# Engineering a minibinder against a bacterial oxidoreductase

The target is a bacterial NAD(P)-dependent oxidoreductase of the short-chain dehydrogenase/reductase (SDR) family, and the sequence used here may represent a single domain. The binding site combines a β-strand, whose backbone can pair with another strand, and neighbouring helices rich in hydrophobic side chains.

Target sequence: MVNNAAISHAGKPGRPLEEVMQANRASVASLEEMRSVWETNVFGVLAVTQAFLPLLRQSKAARIVNVSSALGSLTLNSDPSWPYYGSFEVIYGASKTALNAITLSLAIELKEAKINVRAVSPGFTATALNNFQGTDTVEEGSREPIRVVLDEEGPSGVFTGPGEAMVPW

Starting design, an 87-residue minibinder: SFSFSLTLYIFFPDDGDDFGDDDDDDDDEGGLVELELNLSEYGDSDDDDDDFEDSVEYSVEYVEEYIEEHADDDDDIVLLIDLSLSS

Structure prediction before any mutation:
């Protein structure tokens, strides 16, 4: 089973999501937990991408799809009317912001190589990562990532979420 | 310690079975193969040999061998990166 909860909290599932968000606020967040989550969500993703890049360059029309989160959108987190306003924190949320930056950087660099690079948010899926507080099933959370994988003609350098919604960075 | 999953999709060229070949889809379905690859946890320098780097290298070699056995230069490769815990 794929589970994002442990990454957002250094592998300690079962805590209520609100308690995790409060512990991860910038003023109090554990730098050790932040480093652990960022090693996977940011450095690990880039390292995997770099290792596969020679193989992707051999393909006629390769695509990279990074599973990110709307919780990393700086635009949405800055909007007081957003339903999740106030949830932004520096361990998980900011790691997805950094992943979005890596995604955009790769999309720009790899345009000439015809390698499409995009980010996708699966939505708020109920998993052990969020103590099953998500509202979407695993099947619902898979729809946009799979659609984007299958989207041969979609744009590079974009971020989308459930219902094919454009998500601002 | 954790293991993480990486999913890679390979789109093999359709072999042009538009005309009358309705039962020749072999078990690999003429266009899409999903490979799920396990990766070790990233970034712990205390273990001297980084198991993550080894697991990524192994995964690249596995995919290269798979492509060599089943496909050629004209396949499309989609790398879906969702570094998630496996348990």
């Amino acid at each position: 089973m794929v589970n994002n909860a442990a990454i957002s909290h250094a592998g300690k599932p079962g805590r209520p999501l609100e308690e995790v968000m409060q512990a991860n606020r910038a003023s109090v967040a554990s730098l050790e937990e932040m480093r652990s989550v960022w090693e996977t969500n940011v450095f690990g993703v880039l390292a995997v991408t770099q290792a596969f890049l020679p193989l992707l360059r051999q393909s006629k029309a390769a695509r990279i799809v990074n599973v990110s989160s709307a919780l990393g959108s700086l635009t949405l987190n800055s909007d007081p009317s957003w339903p999740y306003y106030g949830s932004f924190e520096v361990i998980y949320g900011a790691s997805k912001t950094a992943l979005n930056a890596i995604t955009l950087s790769l999309a720009i660099e790899l345009k000439e190589a015809k390698i499409n690079v995009r980010a996708v948010s699966p939505g708020f899926t109920a998993t052990a990562l969020n103590n099953f507080q998500g509202t979407d099933t695993v099947e619902e959370g898979s729809r946009e990532p799979i659609r984007v994988v299958l989207d041969e003609e979609g744009p590079s350098g974009v971020f989308t979420g459930p219902g094919e919604a454009m998500v601002p960075w | 310690s954790f293991s993480f999953s990486l999913t890679l999709y390979i789109f093999f060229p359709d072999d042009g079975d538009d005309f009358g070949d309705d039962d020749d889809d072999d078990d690999d379905e003429g266009g899409l193969v999903e490979l799920e690859l396990n990766l070790s946890e990233y970034g712990d320098s205390d273990d001297d040999d980084d198991d993550f780097e080894d697991s990524v290298e192994y995964s690249v070699e596995y995919v290269e061998e798979y492509i060599e056995e089943h496909a050629d230069d004209d396949d499309d490769i989609v790398l879906l990166i969702d570094l998630s815990l496996s348990s």

Every structure and every effect described here is computed by prediction rather than measured.

In the starting complex, the binder's third strand runs alongside the target strand, with binder Ile77, Leu79 and Ile81 forming backbone hydrogen bonds to target Arg63, Val65 and Val67. The binder's first strand and its helix cover a hydrophobic surface that includes target Val48, Phe52 and Leu55. Each variant is made from, and compared with, the working design, meaning the best sequence found up to that point.

## 1. Ser87Asn

Binder Ser87 is the C-terminal residue and lies in a loop, with no persistent contact with the target. Ser87Asn is expected to leave the stability of the complex essentially unchanged, and the starting sequence remains the working design. Asparagine finds no lasting partner either, so its amide probably has little opportunity to contribute.

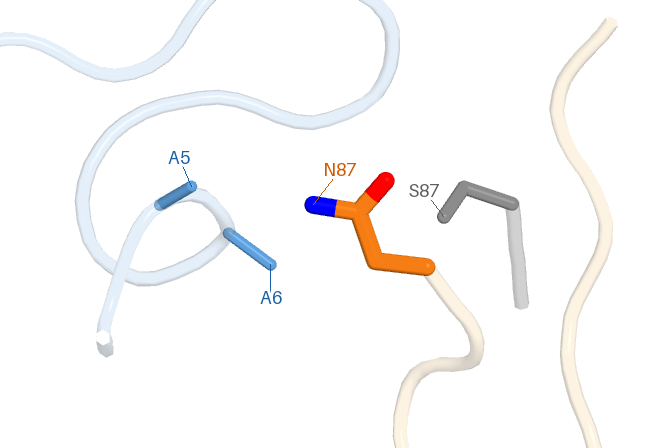
Ser87Asn near target Ala5 and Ala6, with the old binder superimposed on the new pose, the old side chain in gray, the new one in orange and target residues in blue. In every panel, a dashed line is a polar contact in that particular model; a bond that most other predictions lack is treated as absent in the text.

## 2. Ser87Met

Ser87Met gives the same unengaged binder position a long, flexible, nonpolar side chain. The model suggests that this has little effect on recognition of the target, and serine stays. Methionine makes no consistent contact, and added hydrophobicity presumably offers little without a surface to bury it against.

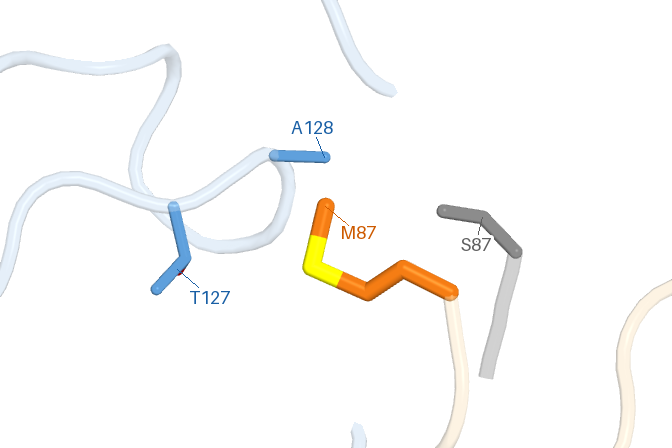
Ser87Met near target Thr127 and Ala128, with the old binder superimposed on the new pose.

## 3. Phe2Ile

Phe2, in the binder's first strand, only grazes target Gly11. Predicted binding with Phe2Ile holds at about the same level, and the substitution is not adopted. Isoleucine has no stable contact with the target, which suggests that the ring's brush with Gly11 is worth little.

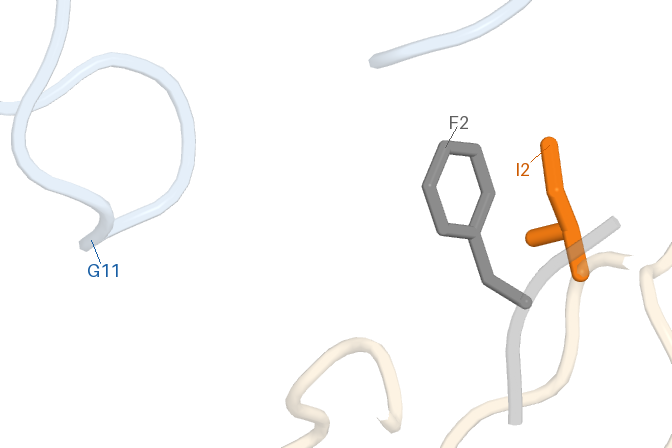
Phe2Ile beside target Gly11.

## 4. Phe2Tyr

Phe2Tyr adds a hydroxyl group to the binder ring that skims target Gly11. The computed change in binding is negligible, so the working design is unaltered. Tyrosine settles against no target residue, and its hydroxyl apparently gains no useful hydrogen bond across the interface.

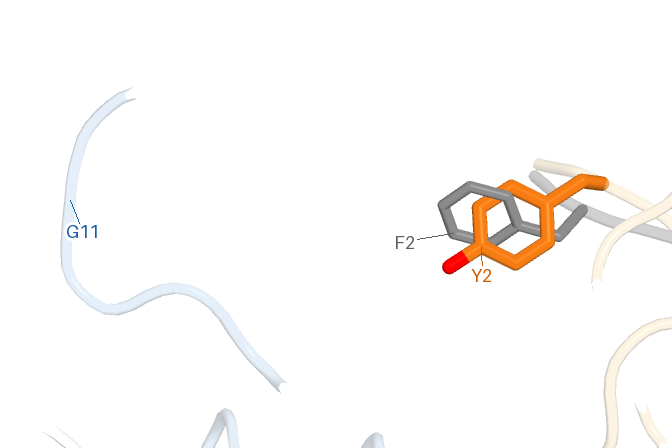
Phe2Tyr beside target Gly11.

## 5. Leu80Phe

Binder Leu80 projects from the third strand onto target Val65, Val67 and Val149. The Leu80Phe substitution is predicted to leave affinity much as it is, and leucine is retained. The ring keeps these valine contacts and reaches target Pro145, while binder Leu79 picks up target Ile64. This patch seems to have room for a larger hydrophobe, but additional contacts do not necessarily make a better design.

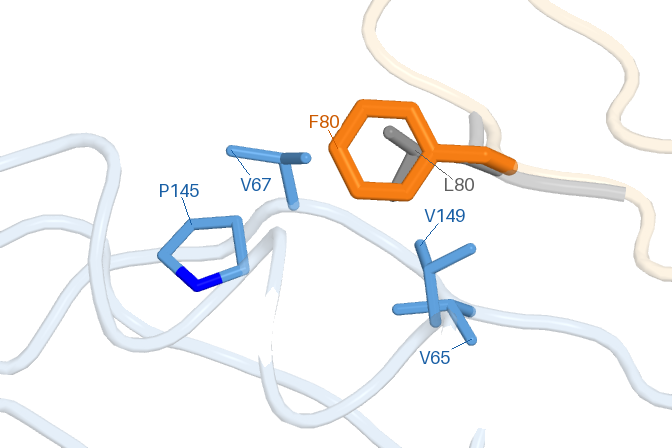
Leu80Phe among target Val65, Val67, Pro145 and Val149.

## 6. Leu80Val

Leu80Val shortens the binder side chain that rests on target Val65, Val67 and Val149. The complex is expected to be about as stable as before, and the working design does not change. Valine reaches only Val65. Its preference for β-strands might offset the lost packing in this sequence, although the contacts alone do not explain the tolerance.

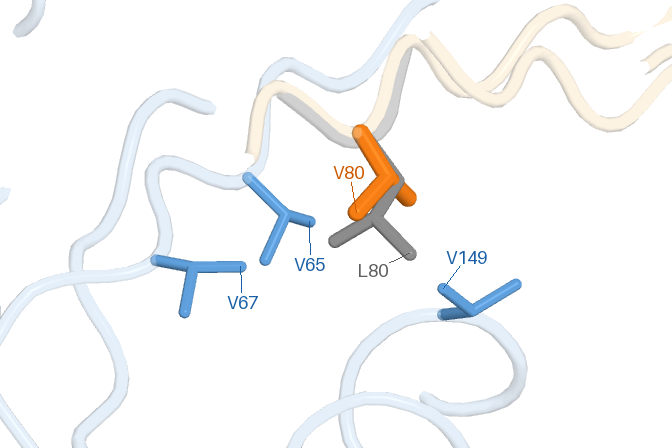
Leu80Val with target Val65, Val67 and Val149.

## 7. Leu85Phe

Leu85, at the end of the binder's third strand, lies against target Ala6. According to the model, Leu85Phe makes little difference to recognition, and it is not carried forward. Phenylalanine contacts target Thr40 instead, plausibly exchanging one small packing interaction for another of similar value.

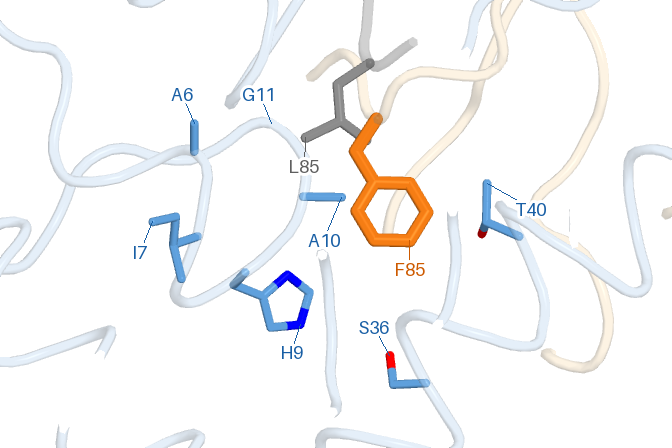
Leu85Phe with nearby target residues, including Ala6, Ile7, Ser36 and Thr40.

## 8. Tyr42Glu

Binder Tyr42 extends from a loop to lie along Glu39, Phe43 and Gly44 of a target helix. Modelled binding with Tyr42Glu stays roughly level, and tyrosine remains in place. Glutamate keeps none of these contacts, as is reasonable for a charged group facing an acidic residue and a nonpolar surface. The inference is that this loop contact is dispensable in the starting design.

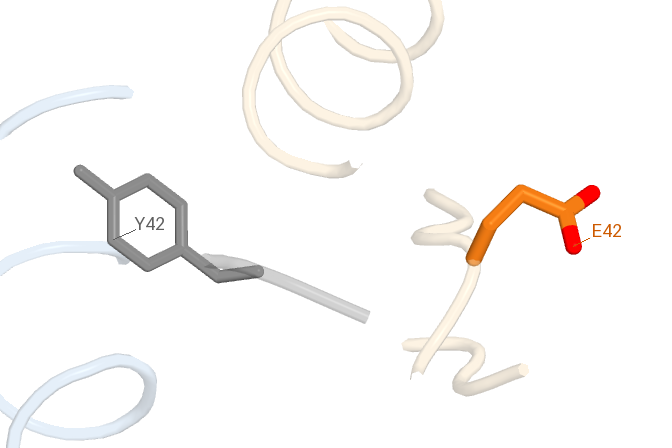
Tyr42Glu, with the old binder superimposed on the new pose and no target residue near enough to be drawn.

## 9. Asp76Glu

Asp76 begins the binder's third strand, where it touches target Ala61 and forms a hydrogen bond to that residue's backbone. Asp76Glu preserves the charge and adds a methylene group. The computed effect is an increase in binding, and this variant becomes the working design.

Glu76 still touches Ala61, but lacks the hydrogen bond and sits near the like-charged target Glu152. Elsewhere, binder Ile77 trades its backbone hydrogen bond to target Ser59 for a backbone-to-backbone bond with target Ala61. Binder Leu37 and binder Ser59 gain contact with target Phe52, while binder Leu79 loses target Leu56. Since the local changes look unfavorable, the benefit may come from the extended strand pairing and better coverage of target Phe52.

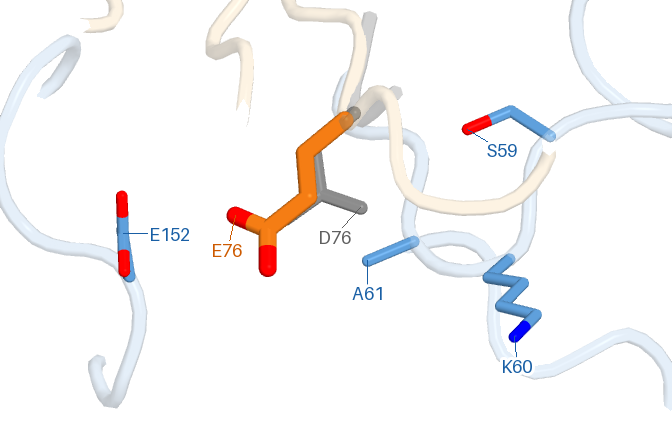
Asp76Glu with target Ser59, Lys60, Ala61 and Glu152.

## 10. Leu83Phe

In the working design, Leu83 of the binder's third strand sits against Gly44 and Val45 of a target helix. The Leu83Phe substitution is predicted to compromise affinity and is set aside.

The ring retains both contacts and adds target Thr40 and Val48. However, binder Leu85 loses target Val37 and Thr40, and binder Ser59 loses target Phe52. A likely explanation is that the bulkier side chain makes room for itself at the expense of the surrounding fit.

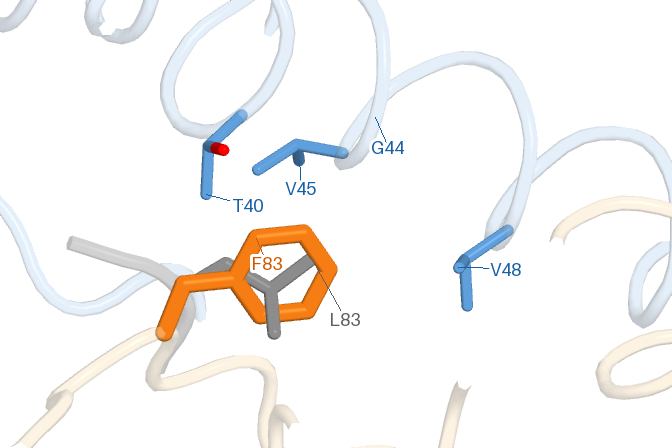
Leu83Phe against target Thr40, Gly44, Val45 and Val48.

## 11. Leu85Pro

Binder Leu85 now rests on target Ser36, Val37 and Thr40, and its backbone forms a hydrogen bond to target Asn41. Leu85Pro is expected to weaken the complex, so leucine stays.

Proline maintains none of these interactions. It has no backbone NH to donate, and its ring restricts the chain's geometry and reaches less far than leucine. These properties probably suit this strand end poorly, whereas phenylalanine, tolerated in the starting design, has an ordinary backbone.

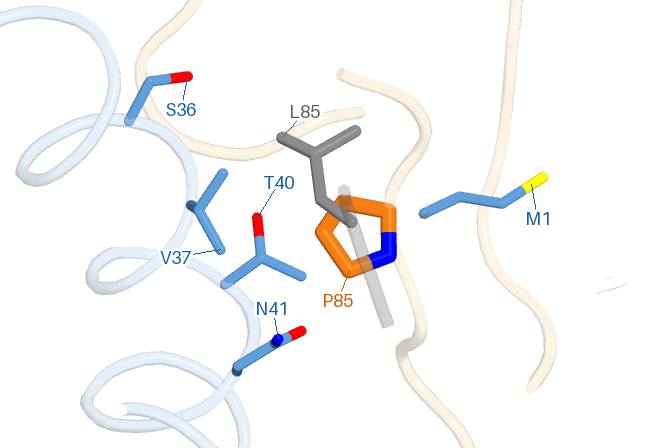
Leu85Pro with target Met1, Ser36, Val37, Thr40 and Asn41.

## 12. Glu64Asp

Glu64, in the binder's helix, leans on target Leu55. The model suggests that Glu64Asp hinders recognition of the target, and the variant is discarded.

Aspartate scarcely reaches Leu55, and the distant hydrogen bond from binder Leu85 to target Asn41 disappears. Because the charge is conserved, the loss may reflect the missing methylene, which supplies nonpolar surface, or aspartate's lower tendency to form helices.

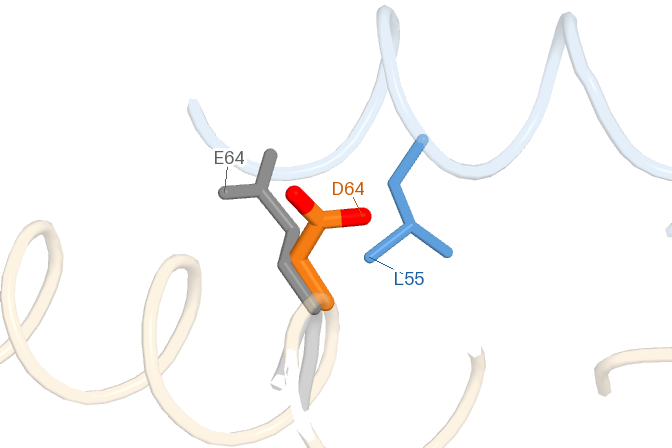
Glu64Asp beside target Leu55.

## 13. Leu80Gln

Leu80Gln places a polar amide where the binder's leucine meets target Val65, Val67 and Val149. Predicted binding worsens, and leucine is kept.

Glutamine touches the same valines and forms a hydrogen bond to the backbone of target Pro145. Binder Leu83 gains target Thr40, but binder Leu85 loses its interactions with target Val37, Thr40 and Asn41. The new hydrogen bond probably does not repay these losses and the cost of removing water from an amide in a hydrophobic patch.

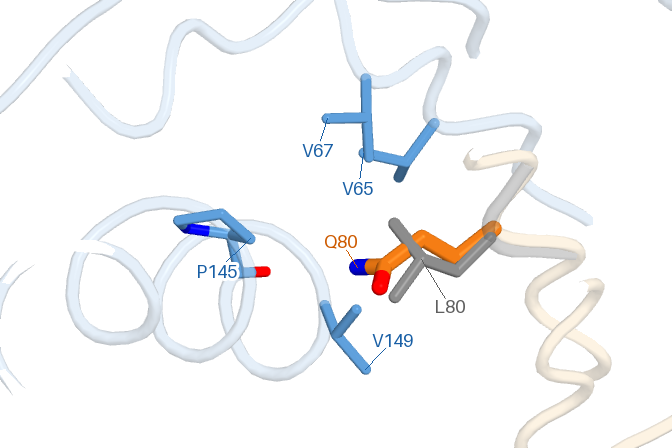
Leu80Gln among target Val65, Val67, Pro145 and Val149.

## 14. Phe2Ser

In the current working design, binder Phe2 has no persistent contact with the target. For Phe2Ser, the computed change in binding is an increase, and the working design becomes Phe2Ser + Asp76Glu.

Serine makes no lasting contact either, so the contacts do not explain the gain. A small polar residue might help the first strand settle in a way that isoleucine and tyrosine do not, but those substitutions belong to a different background, which limits the comparison.

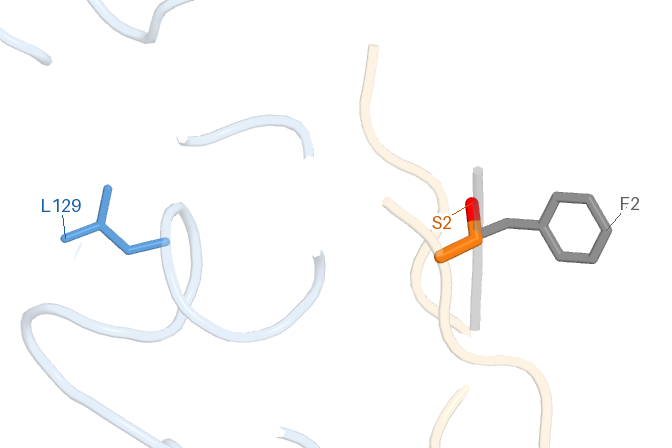
Phe2Ser with target Leu129.

## 15. Leu80Val

Leu80Val is now made in the Phe2Ser + Asp76Glu background, where binder Leu80 contacts target Val65 and Val149. The substitution is predicted to reduce affinity and is not adopted.

Valine only brushes target Val65, Val67 and Val149, whereas in variant 6 it keeps a definite contact with Val65. That difference may explain why the same substitution is neutral there and harmful here. Tolerance in one background need not carry over to another.

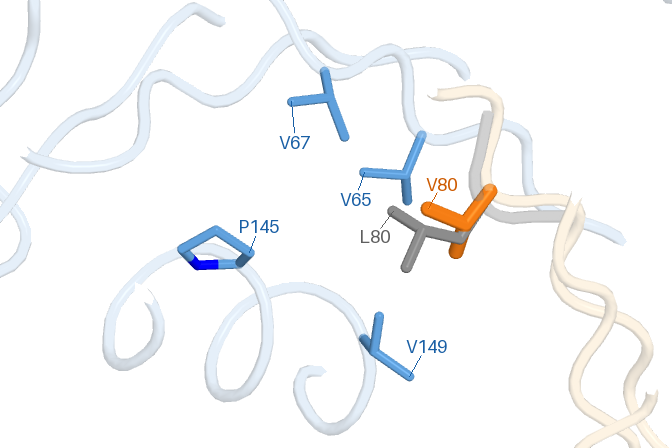
Leu80Val with target Val65, Val67, Pro145 and Val149.

## 16. Asp75Val

Binder Asp75 lies in the loop just before the third strand, with its backbone hydrogen-bonded to target Ser59. Asp75Val is expected to strengthen the complex, and it joins the working design.

Val75 instead forms a backbone-to-backbone hydrogen bond with target Lys60, and binder Ile77 gains contact with target Leu55. Meanwhile, binder Phe11 loses target Val149, binder Ile67 loses target Leu55, and binder Asp74 gives up its salt bridge to target Lys60. Valine favors an extended backbone and may help prolong the strand pairing. It may also ease repulsion within this very acidic stretch of the binder.

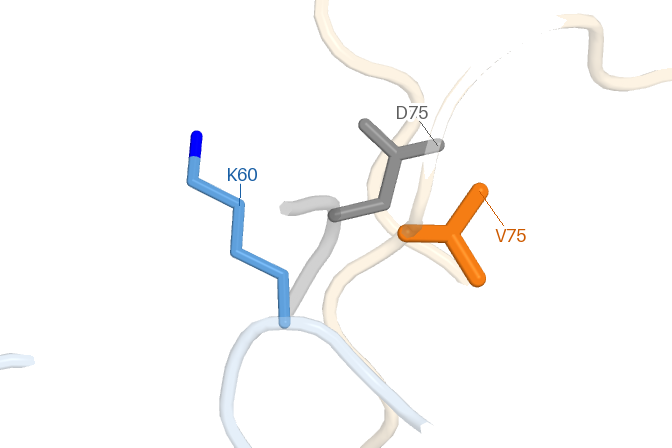
Asp75Val beside target Lys60.

## The resulting design and the target's preferences

The best design is Phe2Ser + Asp75Val + Asp76Glu. Its predicted binding is far better than that of the starting design, and its interface is modelled with confidence.

Final sequence: SSSFSLTLYIFFPDDGDDFGDDDDDDDDEGGLVELELNLSEYGDSDDDDDDFEDSVEYSVEYVEEYIEEHADDDVEIVLLIDLSLSS

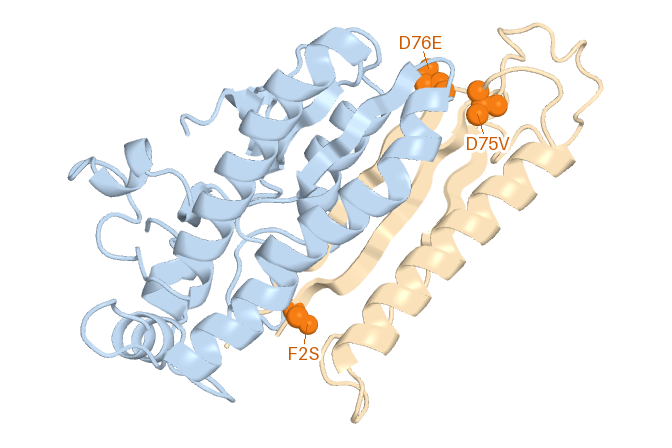
The whole final complex, with the target in pale blue, the binder in pale orange and the side chains that differ from the start as orange spheres.

The predictions favor a binder that pairs its backbone with the target from Lys60 to Val67, here through binder Val75, Ile77, Leu79 and Ile81. At the start of this segment, they prefer valine to aspartate at position 75 and glutamate to aspartate at position 76. In the final model, binder Glu76 also forms a salt bridge with target Arg63. Beside the paired strands, binder Leu6, Leu8, Leu37, Val56, Val60 and Val63 cover the hydrophobic surface around target Val48, Phe52 and Leu55, although no variant tests these positions.

Along the binder's third strand, the predictions favor a large hydrophobe at position 80, leucine over phenylalanine at 83, and a nonpolar residue with an unrestricted backbone at 85. Elsewhere in the binder, glutamate suits position 64 and serine suits position 2, while positions 42 and 87 tolerate the substitutions tried in the starting design. The changes to avoid, on these predictions, are a polar or shortened side chain at 80, aromatic bulk at 83, proline at 85 and the shorter acid at 64.